How does a binder grip a surface where greasy side chains alternate with charged and polar ones? This site on 3-oxoacyl-ACP synthase from the Bacillus cereus group mixes them across its strands and loops, so a partner must cover hydrocarbon without stranding polar groups. Our binder is a nanobody, numbered sequentially along its chain.

The target: MGINELIEEQTKIKRPILTPEEQEIIEKKIIDSYTSESEILLTYFEDGRLLTCYMTVVNMNSLKRSITCTDPYHNKIKINFKDIIHIQ

The starting nanobody: QVQLQESGGGLEQPGGSLRLSCATSGVTFSIHTIGWYRQAPGKQRELVATFIDEDTIIYADFVEGRFTISRDNAKNTVYLQMNGLRPEDTAVYYCHATEVDEEQREVYNYWGQGTQVTVSS

Predicted starting complex, target first:
């Protein structure tokens, strides 16, 4: 199994390649939501679909490269960083 | 309420082309995503291509440059130009949109009825 295959196995869905600038913007918005408890409009991949929902980031796990968010109904959702496509 | 109407499906030969259209009406707030998914028999619905916001387009890896999503905002229509069709592209193709109400902080999801694309083996 080559490195490219390992990378593809880490991304459950075939996602677009985000530019480094787009990735940096997403990271900053996640950190801002976490530190200021501010709501963001998050678009992410789940099971071959793009989902869009208002979320507040309540936990960041740098080792596992994931975040935990709450939706407006207080459900907790764990999202892998690689699955985050757009934040507005 | 947002309504999505697909058209342009049909039967094609391998290597052939089709152009799908999705006409949008009934938008009250703003569309955040709009694009195409597909579902083959016995498989889960999967993303094909979509716009996110005004400036970002996402294609599934299996598209491999064969399909192009485009839109005409004056006609409220999104297109999927499908070239180099293969038997594995056989599926029902659905238009999907998300509508965002920023004031109420609500996101609504809408699906069309689907259009069949069949590529002979």
């Amino acid at each position: 199994m080559g490195i490219n295959e390992l990378i593809e196995e880490q991304t459950k869905i075939k996602r677009p390649i985000l530019t480094p600038e787009e990735q940096e913007i997403i990271e900053k918005k996640i950190i801002d939501s976490y530190t200021s408890e501010s709501e963001i409009l998050l678009t992410y991949f789940e099971d071959g679909r793009l989902l869009t929902c208002y979320m507040t980031v309540v936990n960041m796990n740098s080792l596992k490269r994931s975040i935990t968010c709450t939706d407006p109904y207080h459900n907790k959702i764990k999202i892998n960083f690689k699955d985050i496509i757009h934040i507005q | 309420q947002v309504q999505l109407q697909e058209s342009g499906g049909g039967l094609e030969q391998p290597g052939g082309s089709l152009r799908l259209s999705c006409a949008t009406s009934g938008v009250t707030f703003s569309i955040h995503t709009i694009g195409w998914y597909r579902q083959a028999p016995g498989k889960q619905r999967e993303l094909v291509a979509t716009f996110i916001d005004e400036d970002t387009i996402i294609y599934a890896d299996f598209v491999e440059g064969r399909f192009t999503i485009s839109r005409d905002n004056a006609k409220n229509t999104v297109y999927l130009q499908m070239n180099g069709l293969r038997p594995e592209d056989t599926a029902v193709y659905y238009c999907h949109a998300t509508e965002v109400d920023e004031e109420q902080r609500e996101v609504y999801n809408y699906w069309g009825q689907g259009t069949q694309v069949t590529v002979s083996s």

Each round alters the parent sequence, the best design so far. All structures and outcomes are computed predictions, not measurements.

## Round 1

The binder's Val100, in CDR3, rests against target Leu41 and Tyr54. Does Val100→Met make a better or a worse binder? A far worse one, the prediction says, with no reliable pose. Methionine is also hydrophobic but longer, so space here is probably limited.

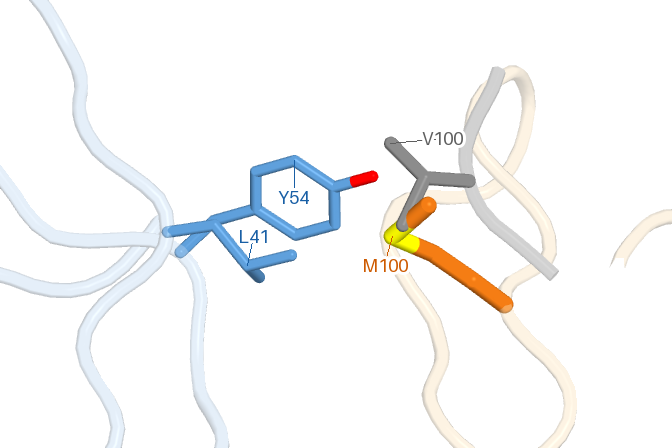
Val100→Met beside target Leu41 and Tyr54, with the old side chain gray, the new one orange and the target blue. Only one of the repeated predictions is pictured each time, with dashes for its possible hydrogen bonds; the discussion ignores those that don't recur across predictions.

## Round 2

In CDR2, Ile52 leans on target His86. With Ile52→His, does predicted binding go up, go down or stay flat? Sharply down. No convincing complex forms, perhaps because a flat, polar ring cannot replace branched hydrocarbon here.

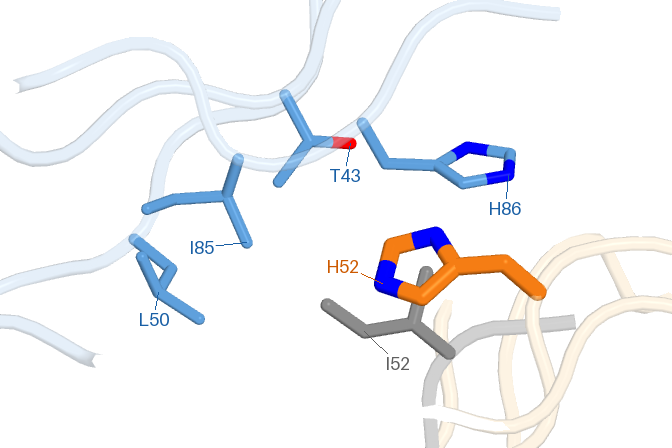
Ile52→His near target Thr43, Leu50, Ile85 and His86.

## Round 3

Arg105 of CDR3 lies against target Glu39 and Tyr54, forming a salt bridge with the glutamate. Should we expect Arg105→Asp to leave binding intact? No, the modelled binding is much worse and the pose uncertain. An acid facing another acid likely turns attraction into repulsion.

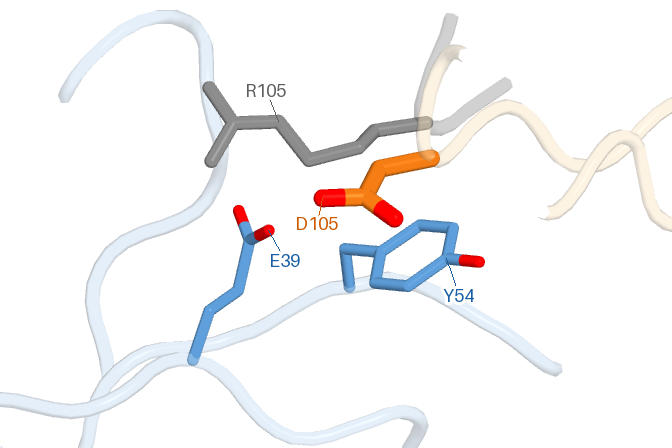
Arg105→Asp, laid onto the earlier pose, with target Glu39 and Tyr54.

## Round 4

CDR2's Thr50 only grazes target Leu50. Does Thr50→Lys give better predicted affinity than the parent sequence has? No, far poorer, without a dependable pose. A long, charged chain may be hard to accommodate beside that leucine.

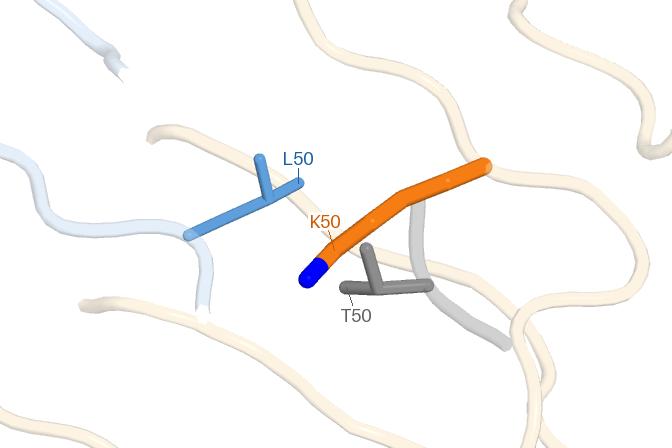
Thr50→Lys beside target Leu50.

## Round 5

Ile58 in CDR2 contacts target Pro16 and Ile85, while Val107 in CDR3 contacts target Thr52 and Tyr54. Do Ile58→Asn and Val107→Ala together improve the fit? No, computed binding falls steeply, and the binder finds no clear position. Both remove hydrophobic surface, but we cannot divide the blame.

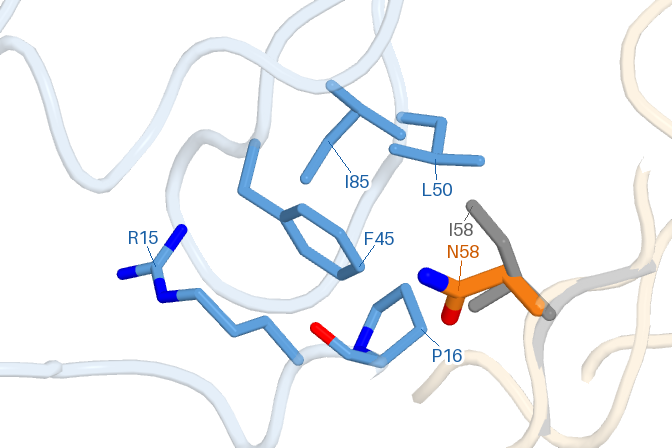
Ile58→Asn, laid onto the earlier pose, with target Arg15, Pro16, Phe45, Leu50 and Ile85.

## Round 6

Asp101 of CDR3 scarcely reaches target Tyr54. How does Asp101→Gly alter recognition? It is predicted to worsen greatly, leaving no trustworthy pose. So faint a contact cannot explain this; glycine may loosen the loop.

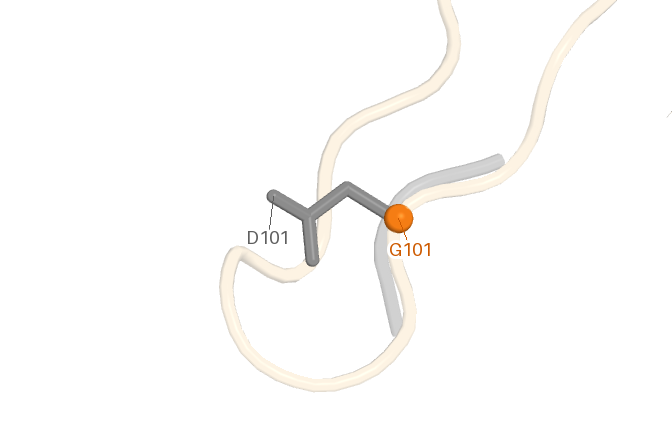
Asp101→Gly, laid onto the earlier pose, with no target residue close enough to draw.

## Round 7

In CDR3, Thr98 has no steady target contact, while Arg105 pairs with target Glu39. Do Thr98→Ala and Arg105→Lys make a better or a worse binder? Neither: predicted binding is comparable, so the parent sequence stays. Ala98 remains out of contact, and Lys105 keeps target Tyr54 but loses Glu39. The salt bridge itself seems dispensable in this pair.

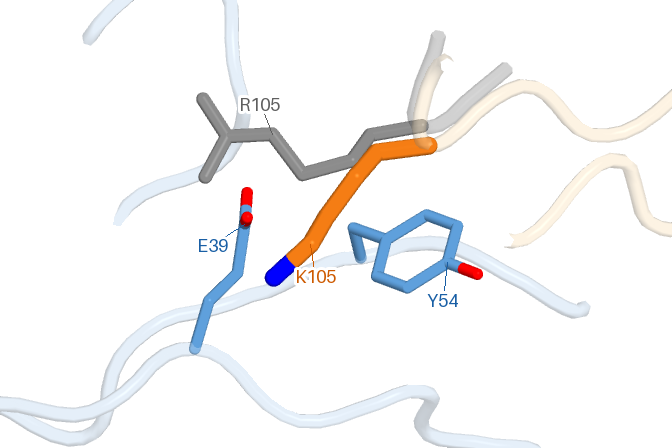
Arg105→Lys with target Glu39 and Tyr54.

## Round 8

CDR3's Glu106 brushes target Tyr54 and Tyr73. Does Glu106→Ala send binding up, down or nowhere? The prediction is flat. Alanine still skims target Tyr54, and framework Asp61 loses touch with target Lys14. The glutamate apparently contributes little in this parent sequence, which we keep.

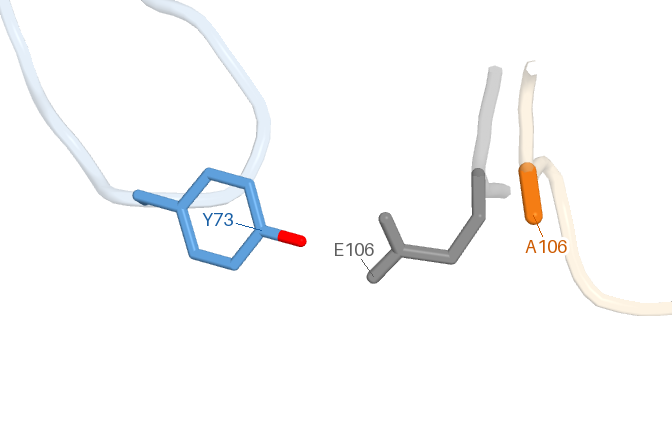
Glu106→Ala near target Tyr73.

## Round 9

Return to the binder's Ile58, against target Pro16 and Ile85. Will Ile58→Ala leave binding as it is? No, it is predicted to improve, and this becomes the parent sequence. Ala58 keeps the proline contact, while binder Ile52 gains target Ile85 and binder Asp53 gains target His86. A smaller nonpolar residue plausibly lets CDR2 settle closer.

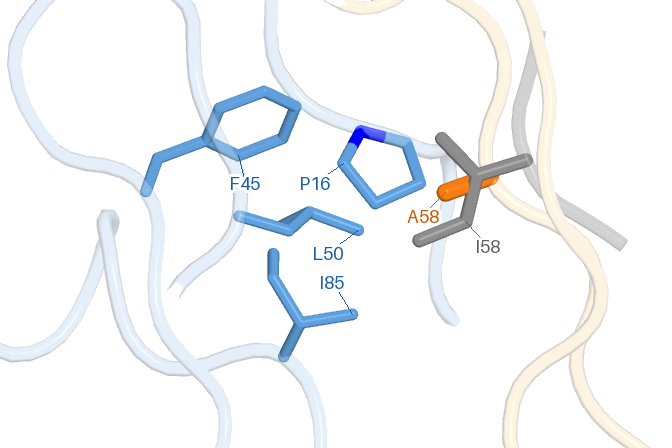
Ile58→Ala with target Pro16, Phe45, Leu50 and Ile85.

## Round 10

CDR2's Asp53 now sits against target His86. Does Asp53→Gly raise predicted affinity? Yes, greatly, and we carry it forward. Gly53 only grazes target His86 and Gln88, but binder Thr56 meets that histidine, and framework Glu46 forms a salt bridge with target Lys14. CDR1's His32 loses its hydrogen bonds to target Thr43 and Gln88 and its contact with target Thr52. Removing the side chain may let the binder reseat more favorably overall.

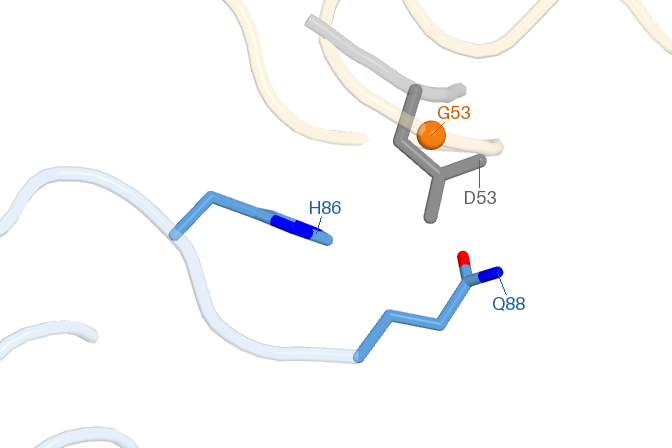
Asp53→Gly with target His86 and Gln88.

## Round 11

The binder's Tyr59 lightly touches target Arg15, Pro16 and Ile17, and its Arg105 still bridges to target Glu39. Do Tyr59→Asp and Arg105→Gly improve complementarity? No, modelled binding worsens. Asp59 skims the target's arginine and proline, while Gly105 loses the bridge and barely reaches target Tyr54. That lost packing may matter, though neither change is isolated.

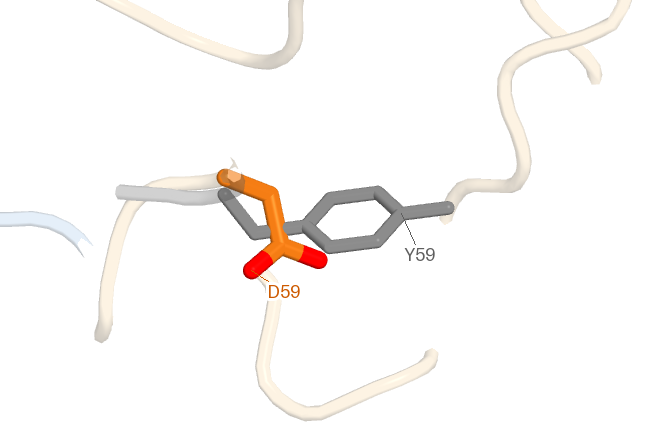
Tyr59→Asp, with no target residue close enough to draw.

## Round 12

CDR2's Glu54 makes no lasting target contact, and CDR3's Val100 rests on target Leu41 and Tyr54. What do Glu54→Asp and Val100→Ala do to recognition? It improves in the prediction, and both join the parent sequence. Asp54 stays clear and Ala100 touches only lightly, but binder Arg105 gains target Pro72 and binder Glu106 hydrogen-bonds to target Tyr73. Less bulk may let CDR3 shift, consistent with the methionine result, although the credit belongs to the pair.

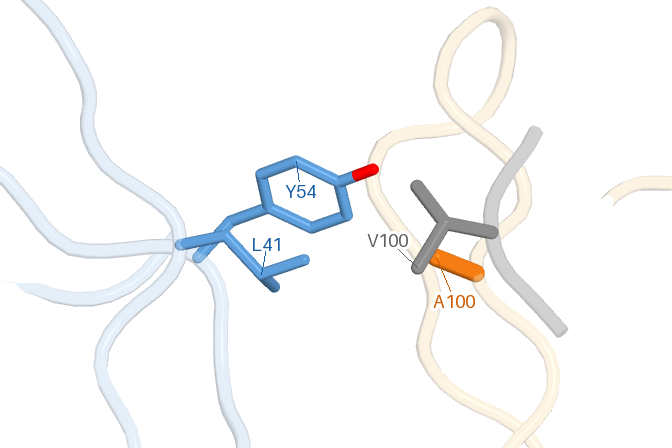
Val100→Ala with target Leu41 and Tyr54.

## Round 13

With the binder's Glu106 now hydrogen-bonded to target Tyr73, does Glu106→Phe make a better or a worse binder? Worse, by the prediction. Phenylalanine cannot make that bond and merely brushes target Tyr54. Alanine was tolerated before the bond existed, so either the lost bond or the added bulk could be responsible.

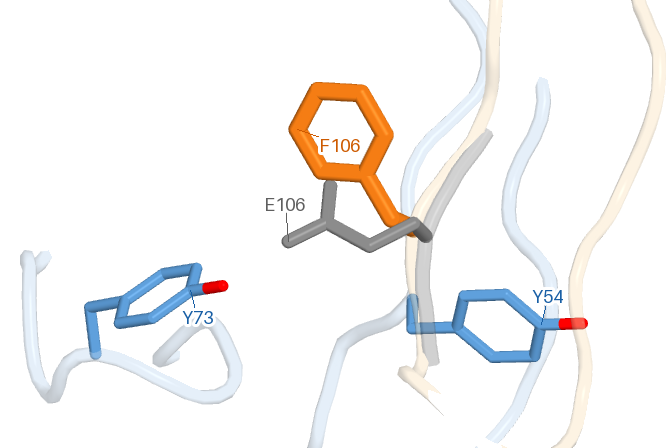
Glu106→Phe with target Tyr54 and Tyr73.

## Round 14

The binder's Val107 lies on target Thr52 and Tyr54. Is binding up, down or flat with Val107→Thr? Flat, as computed, so valine stays. Threonine, similar in shape, keeps both contacts and hydrogen-bonds to the backbone of target Thr52. Binder Thr98 also reaches that residue, while binder Asp61 loses target Lys14. The new bond may only repay the cost of burying a hydroxyl.

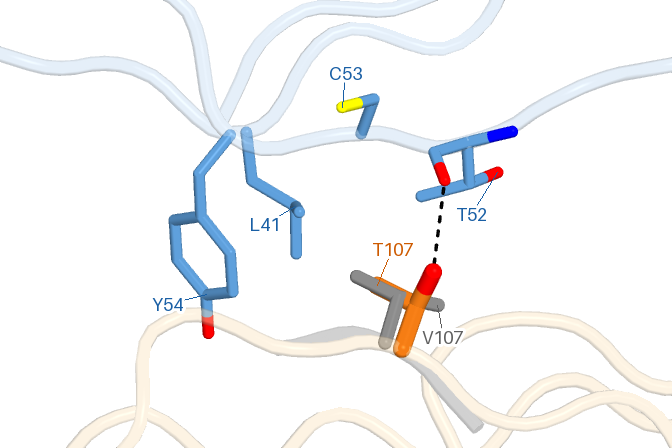
Val107→Thr with target Leu41, Thr52, Cys53 and Tyr54.

## Round 15

CDR3's Glu102 has only a glancing contact with target Tyr54. Should Glu102→Arg leave binding intact? The prediction says so, and the parent sequence stands. Arginine touches just as lightly, suggesting that charge matters little here.

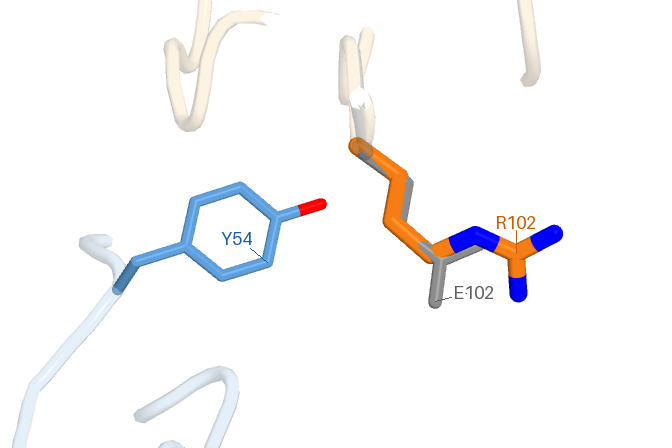
Glu102→Arg near target Tyr54.

## Round 16

Consider again the binder's Val107, on target Thr52 and Tyr54. Does Val107→Ser give better predicted affinity? No, far poorer. Serine makes the same backbone bond as threonine, and binder Thr98 again reaches target Thr52. But serine packs against neither target residue, and binder Arg105 loses target Pro72. The branched shape seems to be what counts, which may also bear on round 5.

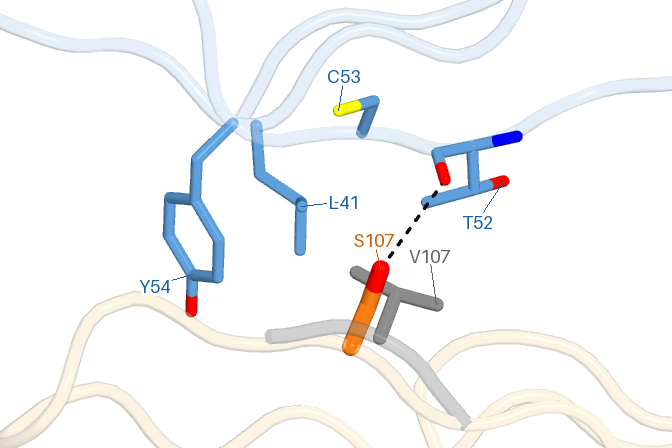
Val107→Ser with target Leu41, Thr52, Cys53 and Tyr54.

## Round 17

The binder's Glu102 still just skims target Tyr54. Does Glu102→Val improve the fit? No, predicted binding is about unchanged, and glutamate stays. Valine's contact is equally faint, so this position probably lies at the interface's edge.

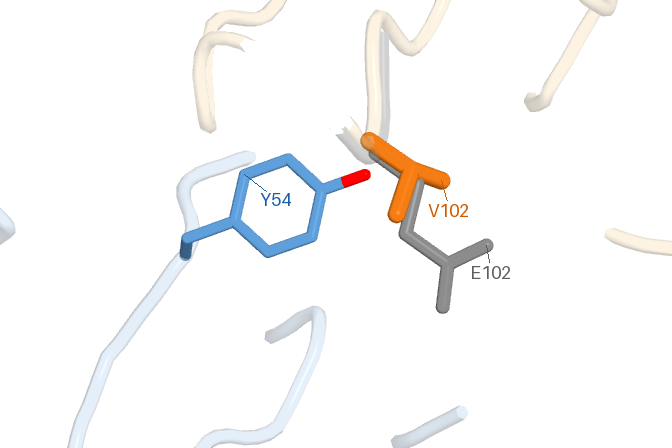
Glu102→Val near target Tyr54.

## Round 18

CDR1's Thr33 hardly touches target Thr52. How does Thr33→Ser affect recognition? It is predicted to stay much the same, so we keep threonine. Serine has no steady target contact, and there was apparently little to lose.

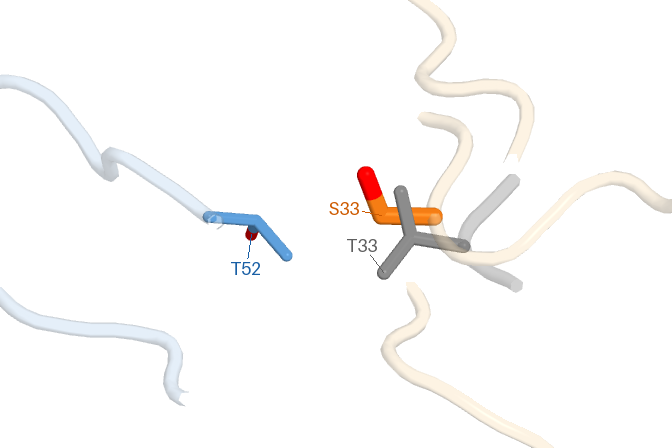
Thr33→Ser near target Thr52.

## What the target asks for

The best design comes from round 12 and carries Asp53→Gly, Glu54→Asp, Ile58→Ala and Val100→Ala. Its predicted binding is far better than the start's, with moderate confidence in the interface.

Its sequence: QVQLQESGGGLEQPGGSLRLSCATSGVTFSIHTIGWYRQAPGKQRELVATFIGDDTIAYADFVEGRFTISRDNAKNTVYLQMNGLRPEDTAVYYCHATEADEEQREVYNYWGQGTQVTVSS

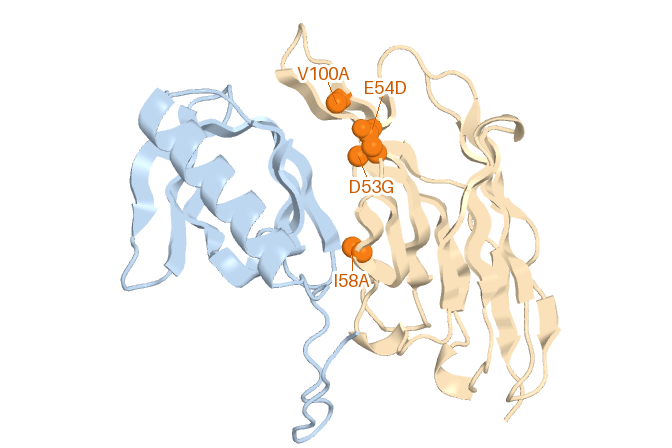
The final complex, with the target pale blue, the binder pale orange and the changed side chains as orange spheres.

So what do the predictions favor? In CDR3, they favor a branched valine or threonine at 107 against target Thr52 and Tyr54, a long basic residue at 105 near target Glu39 and Tyr54, and glutamate at 106 facing target Tyr73. In CDR2, they favor isoleucine at 52 against target His86, with glycine at 53 and alanine at 58. Alanine also appears to suit binder position 100, though it arrived with another change.

The remaining contacts were never varied. Binder His32 lies on target Leu41, Thr52 and Gln88 and hydrogen-bonds to target Thr43. Framework Tyr37 and Leu47 hydrogen-bond to the target backbone at Leu50 and Gly48, while framework Glu46 and Asp61 meet target Lys14.

On the binder, the predictions argue against lysine at 50, histidine at 52, methionine at 100, glycine at 101, aspartate at 105, phenylalanine at 106 and serine at 107. Overall, they favor keeping the side chains that pack closely while trimming those that seem to hold the loops away.